# Mutating a minibinder against a Rhodospirillales DUF995 protein

The target was a DUF995 domain-containing protein from Rhodospirillales.

Target sequence: MYRLAFAVTLGLSALLQSPSGGHADEKLTAAEIQTLLEDRTALGNWRGTETRQYFEASGATVYLEKGGAPDEGKWKVDTAKNQYCSRWRRGGWACYDVETDGATYYWVTPGDDYRSPFTITDGRQMGF

Starting binder sequence: SRLAELDAAAEAFVEAMEASGLLSKRSSGDEDAFKRRFARQFRRWVDRYQRRHRERFSPPDYDSLFSLVYERLLALQ

Modelled complex:
Amino acid sequence: MYRLAFAVTLGLSALLQSPSGGHADEKLTAAEIQTLLEDRTALGNWRGTETRQYFEASGATVYLEKGGAPDEGKWKVDTAKNQYCSRWRRGGWACYDVETDGATYYWVTPGDDYRSPFTITDGRQMGF
Amino acid sequence: SRLAELDAAAEAFVEAMEASGLLSKRSSGDEDAFKRRFARQFRRWVDRYQRRHRERFSPPDYDSLFSLVYERLLALQ
Repeated sequence: MYRLAFAVTLGLSALLQSPSGGHADEKLTAAEIQTLLEDRTALGNWRGTETRQYFEASGATVYLEKGGAPDEGKWKVDTAKNQYCSRWRRGGWACYDVETDGATYYWVTPGDDYRSPFTITDGRQMGF
Repeated sequence: SRLAELDAAAEAFVEAMEASGLLSKRSSGDEDAFKRRFARQFRRWVDRYQRRHRERFSPPDYDSLFSLVYERLLALQ
């Protein structure tokens, strides 16, 4: 009669996931921002209106509010500052930090506490 | 046109910034500190401008206005 009981405890992942009180948002690196946005559409809300913005690998971008006309611009990442930057029909580049709490991403204006939330979907999803 | 509206708003903000004395504070030599102070005031001014003129600026409009006004302020040095 054999009693071959070898208990292998594989619960070590729980130690890596021990939560502390409060959850600090993380700032994305330039590489993380590039991977997040390239060939994807950000879904947001601006003053109660649904919005979409698509980011081409070429550096082109299109912004659209529900019921509005598209606005076309350029985007890039700044590797020195780890920021997202955009440029539209007027002026130069405007740059933002991108932060996340794990489920939602935020455009963060440096020097201002205002944060604009967005989520991400694959490909060009500009329909409402 | 939208471009004319953005240009008019930018001119109004530059004039307000000159009147406020913010430009004289820039002589401290810390451009990052100046840009942060500018960014804080800019959002408040755009919100007031929108209410007064019954304008609605999108995030691309905000980006355009921010860079346009900031570039004009730098040129006044």

All structures and binding effects described here were predicted by computer, and none was measured at the bench.

## Helix 2, the following loop and helix 1

The first design combined R to H at position 43 with F to E at position 57. The binder's R43, in helix 2, lay against target D112 and Y114 and formed a salt bridge with D112, while its loop residue F57 made a backbone hydrogen bond to target W46. The design ranked far lower than its parent, the starting binder, and could not be placed reliably on the target. A shorter, mostly neutral histidine would probably lose the salt bridge, but either mutation could have been responsible.

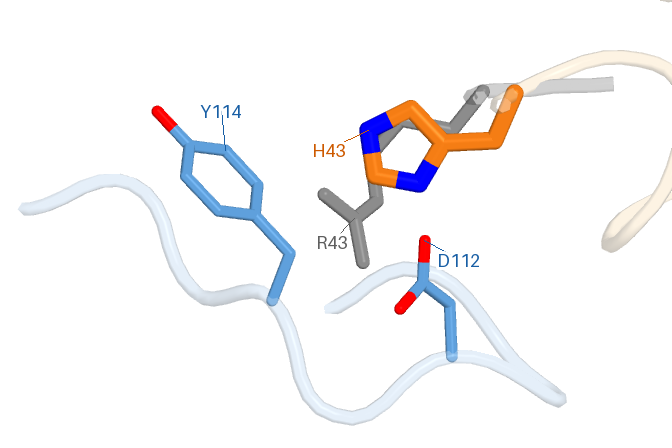
R to H at position 43, overlaid on the parent's pose, with the old side chain in gray, the new one in orange and target D112 and Y114 in blue. Dashes in these pictures mark polar contacts in a single prediction; only those that persist from model to model count as bonds in the text.

Further along helix 2, D to W at position 47 replaced an aspartate that formed a salt bridge with target R47. Predicted binding was essentially unchanged, and the parent was retained. The tryptophan only grazed R47, which suggests that the salt bridge had contributed little.

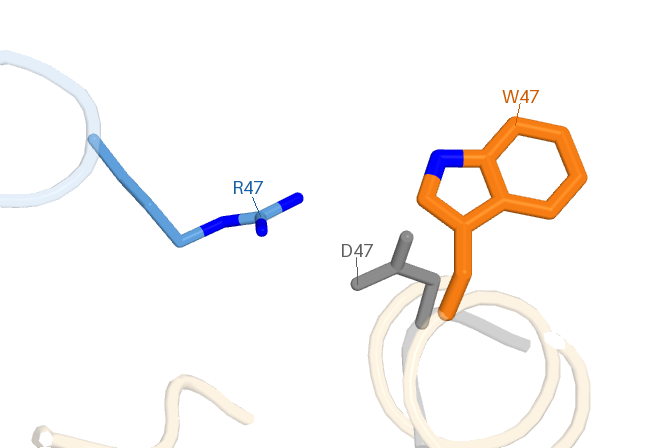
D to W at position 47, beside target R47.

In helix 1, L to E at position 3 came with D to E at position 7. Both original residues met target R90, the leucine through packing and the aspartate through a salt bridge. The pair ranked about level with the parent and was not kept. Binder E3 still rested against R90, but E7 hardly reached it, and binder S64 lost its packing and hydrogen bond there. Extra negative charge near this arginine apparently brought no net benefit.

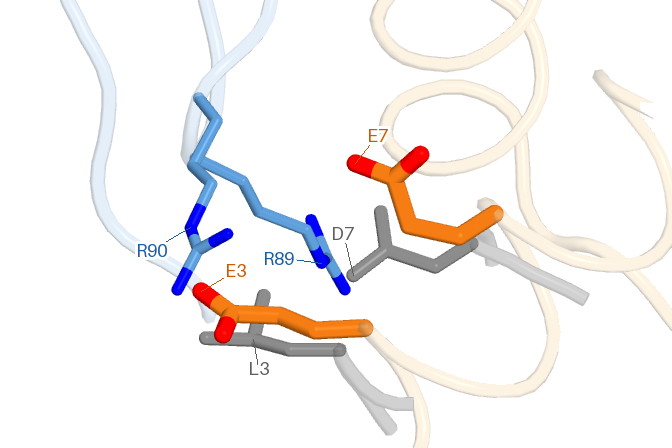
L to E at position 3 and D to E at position 7, with target R89 and R90.

Next came R to A at position 36, where the helix 2 arginine leaned on target G111. This mutation was predicted to strengthen binding, and the design became the parent. The alanine touched both G111 and D112 of the target. A small side chain probably let the helix settle more closely against that target loop, and alanine also suits a helical backbone.

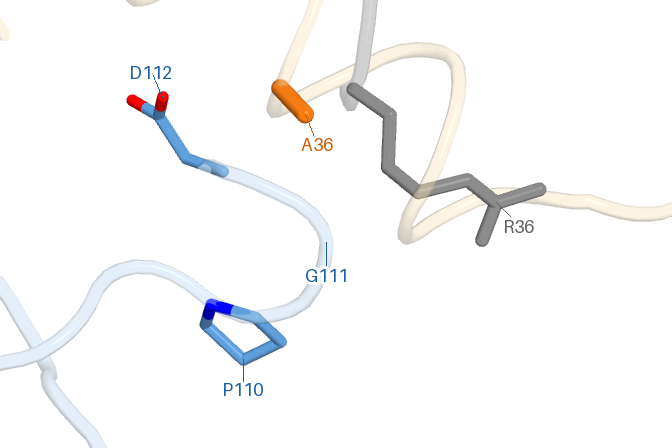
R to A at position 36, with target P110, G111 and D112.

On the A36 background, D to G at position 32 was paired with F to R at position 57. Binder D32, in helix 2, had rested against target P110, and F57 had its backbone bond to target W46. The design came out far behind in the prediction, with no dependable binding geometry. Glycine may have loosened the helix, or the loop may have tolerated a charge poorly in place of its aromatic ring.

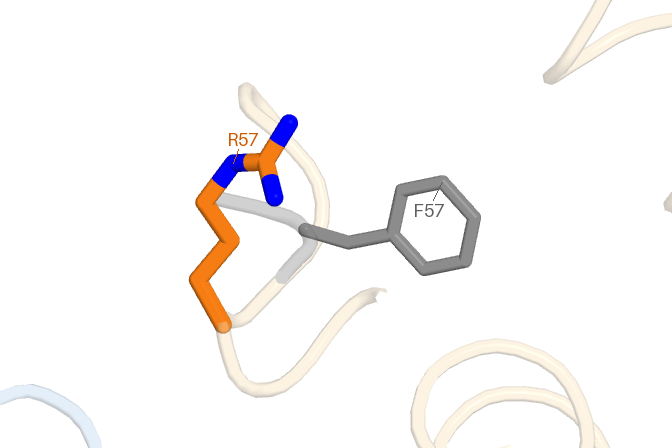
F to R at position 57, overlaid on the parent's pose, with no target residue near enough to show.

## Contacts with target W88, P110 and W46

The mutation P to R at position 60 altered a helix 3 proline nestled among target Y63, D71 and W88. It was predicted to impair binding severely, and no convincing complex emerged. Although arginine could in principle pair with D71, the site seems to have favored a compact ring that fitted against the aromatics and restrained the binder's backbone.

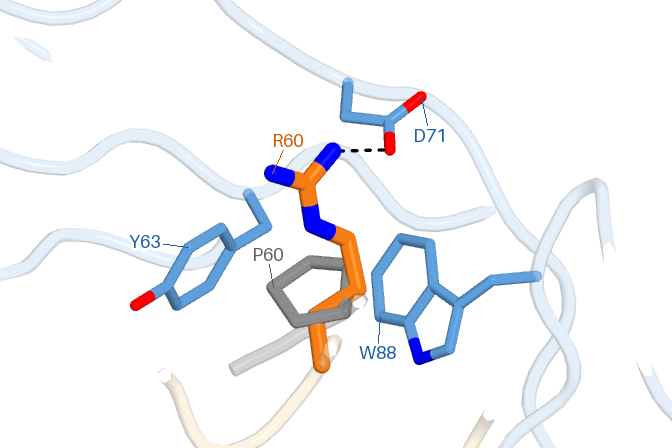
P to R at position 60, with target Y63, D71 and W88.

The binder aspartate touching target P110 was then changed alone, D to S at position 32. This design ranked lower than the parent. Serine made no lasting contact with the target, although binder S67 gained packing against target G91 and binder E71 a hydrogen bond to the backbone of target G92. Those gains apparently did not compensate for the aspartate's reach or charge.

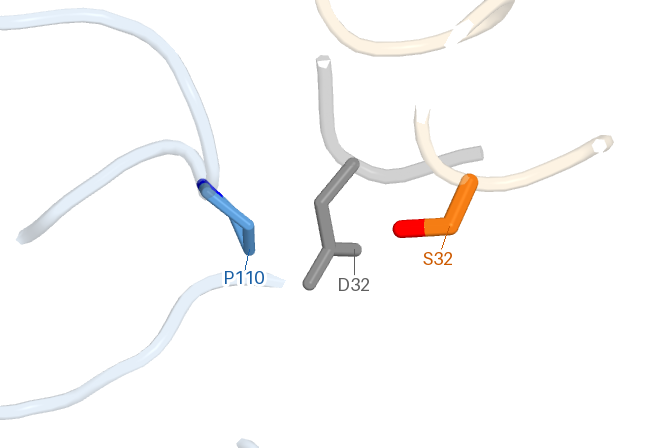
D to S at position 32, near target P110.

Another design joined L to V at position 6, where the helix 1 leucine just brushed target R90, to D to A at position 32, beside target P110. Together they were predicted to weaken binding. Neither new residue held on to the target, though binder S67 again picked up target G91. Given the serine result, losing D32 was a plausible cause, but a cost from the valine could not be excluded.

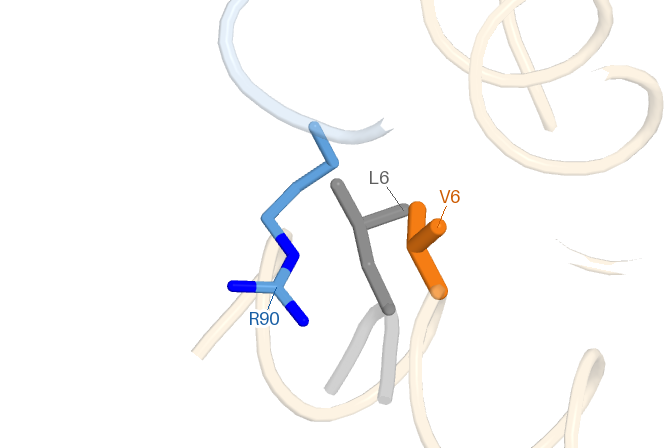
L to V at position 6, with target R90.

The next pair was L to V at position 3 and P to M at position 59. Binder L3 lay against target R90, and P59, in helix 3, against the target's strand residues W46 and Y63. The design came out ahead in the prediction and became the parent, carrying V3 and M59 along with A36.

The methionine kept both aromatic contacts, extended to target Y96 and W107, and made a backbone hydrogen bond to Y63, while V3 only skimmed R90. Elsewhere, binder D32 gained a salt bridge with target K81, binder A36 lost touch with target G111, and binder R43 came near the like charge of target R47. The likeliest source of the gain was methionine, whose flexible, nonpolar chain suits an aromatic patch and whose backbone has the NH that proline lacks. Neither mutation was tried alone, however.

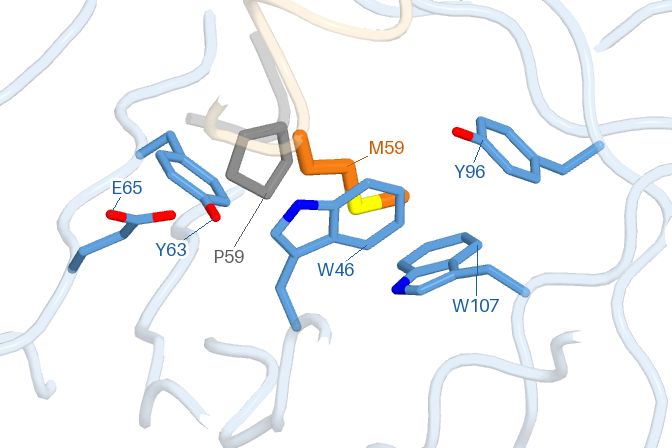
P to M at position 59, with target W46, Y63, E65, Y96 and W107.

## Around target R90 and along helix 3

The reversal V to L at position 3 was combined with Q to E at position 41. Binder V3 had only a glancing contact with target R90, and Q41, in helix 2, had no persistent partner on the target. The design ranked far lower than its parent. Leucine regained its packing against R90 and E41 stayed clear of the target, so the contacts did not explain the drop.

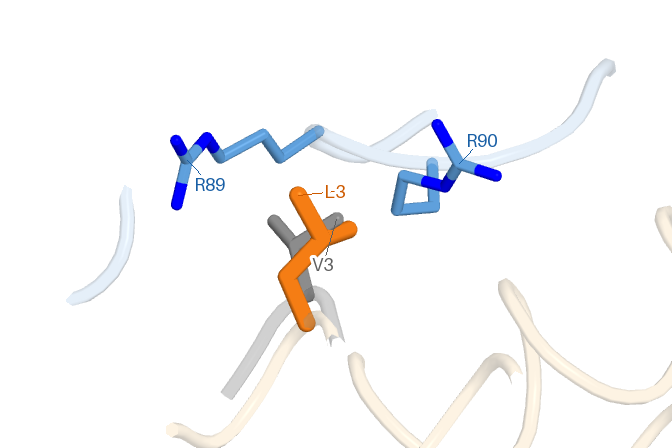
V to L at position 3, with target R89 and R90.

Where the loop enters helix 3, S to M at position 58 accompanied P to V at position 60. The serine lightly touched target W46, Y63 and E65, and the proline sat against target Y63, D71 and W88. Predicted binding weakened sharply, and the binder's placement became uncertain. This echoed the arginine result and fitted a need for proline at 60, although the added bulk at 58 may also have interfered.

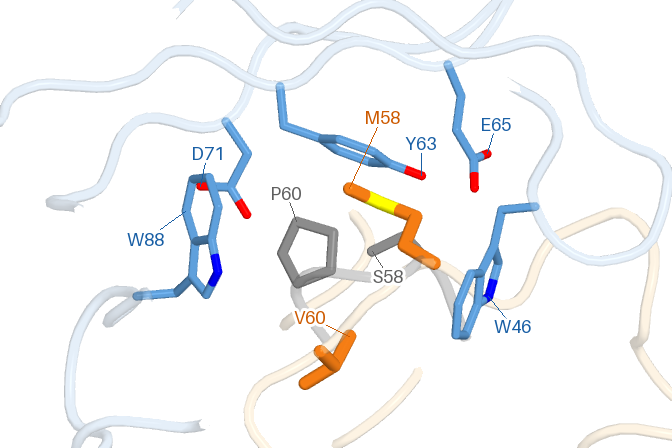
S to M at position 58 and P to V at position 60, with target W46, Y63, E65, D71 and W88.

Within helix 3, L to V at position 65 changed a residue that made no regular contact with the target. The design fell far behind in the prediction. Valine made none either, but binder D63 lost its hydrogen bonds to target S86 and W88, and binder D32 its salt bridge to target K81. Binder V3 and A36 gained packing against target R90 and G111, respectively. A shorter, beta-branched residue may have disturbed the helix or its packing within the binder, shifting D63.

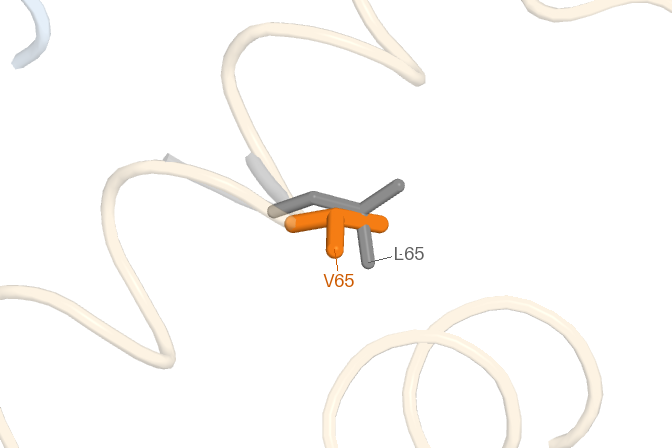
L to V at position 65, with no target residue close enough to draw.

The same mutation, L to V at position 65, was then made in the parent together with S to E at position 27, in a loop. Neither original residue engaged the target consistently. This design ranked lower, though by less than with V65 alone. The new side chains also stayed off the target, and binder D63 again lost its bond to target W88 while keeping the one to S86. Glutamate may have softened the valine's effect indirectly.

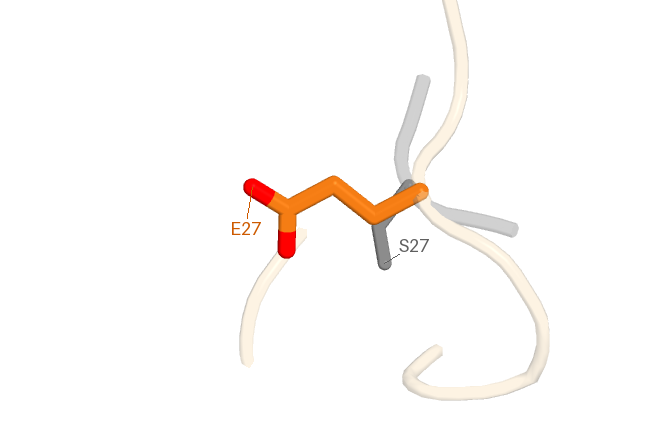
S to E at position 27, with no target residue within drawing range.

One helical turn beyond L65, V to A at position 69 trimmed another binder residue with no stable target contact. It was predicted to impair binding greatly. Alanine likewise found no partner, and although binder V3 gained packing against target R90, M59 lost target Y96 and W107, and D63 lost its bond to target W88. As at position 65, the original side chain probably helped hold helix 3 in position.

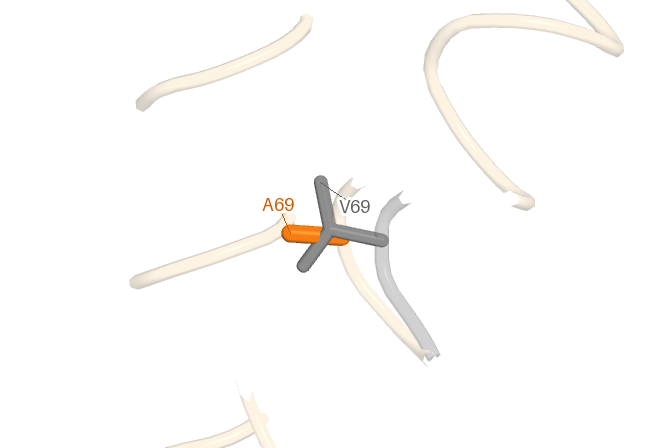
V to A at position 69, with no target residue near enough to appear.

## The binder's loops and helix 1

The mutation F to I at position 57 kept a hydrophobic residue at the loop site whose backbone bonded to target W46. The design came out behind the parent in the prediction. Isoleucine preserved that hydrogen bond, so the contact itself did not account for the loss. The phenyl ring may have supported the loop's shape, which would also fit the larger drops in the designs carrying glutamate or arginine here.

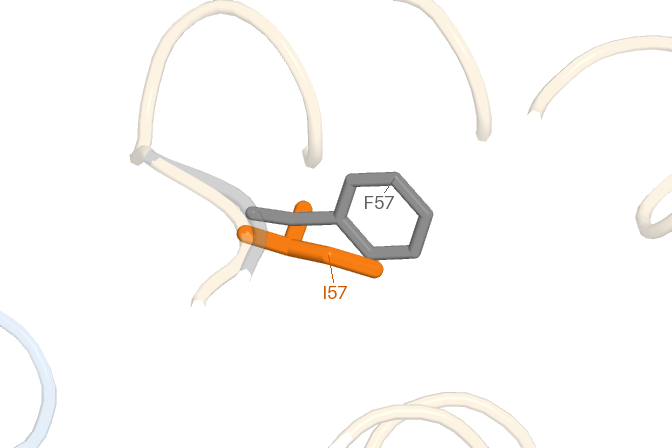
F to I at position 57, with no target residue close enough to show.

The mutation V to L at position 3 was also paired with K to L at position 25. Binder V3 only brushed target R90, and K25, in a loop, had no sustained target contact. The pair was predicted to weaken binding. L3 again rested against R90, while L25 remained off the target. Both designs that restored L3 thus ranked lower, which could reflect a preference for valine, but each carried a second mutation that might have been responsible.

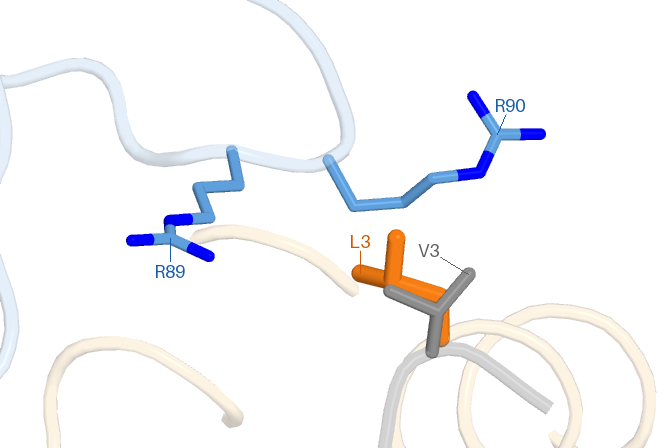
V to L at position 3, shown alongside target R89 and R90.

## The interface as a whole

The best design overall carried L to V at position 3, R to A at position 36 and P to M at position 59. It ranked far higher than the starting binder, and its interface was predicted with confidence.

Final binder sequence: SRVAELDAAAEAFVEAMEASGLLSKRSSGDEDAFKARFARQFRRWVDRYQRRHRERFSMPDYDSLFSLVYERLLALQ

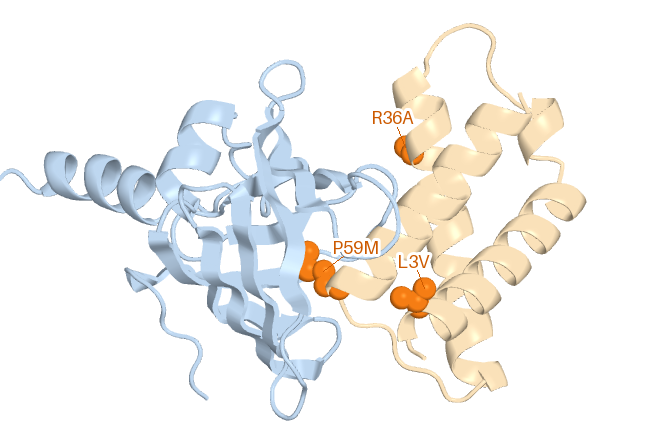
The whole final complex, with the target in pale blue, the binder in pale orange and the side chains that differ from the start as orange spheres.

The predictions favored a binder whose helix 3 fitted closely against the target's aromatic residues. That meant a compact proline at 60 against target Y63 and W88, and probably a long, nonpolar side chain at 59 spanning target W46, Y63, Y96 and W107. Binder D63 supplied hydrogen bonds to target S86, W88 and Y96, while binder S64 and S67 bonded to the backbone of target R90 and G92, though these three binder positions were never mutated.

On helix 2, the predictions preferred a small alanine at 36 and an aspartate at 32, which ended up paired with target K81. Binder R43 kept its salt bridge to target D112, whereas the bridge from position 47 appeared dispensable.

The changes to avoid, by these predictions, were replacing the binder's P60, F57 or D32, and shrinking its L65 or V69. Those last two residues made no steady contact with the target, yet their hydrophobic side chains seemed to support the face of the helix that did.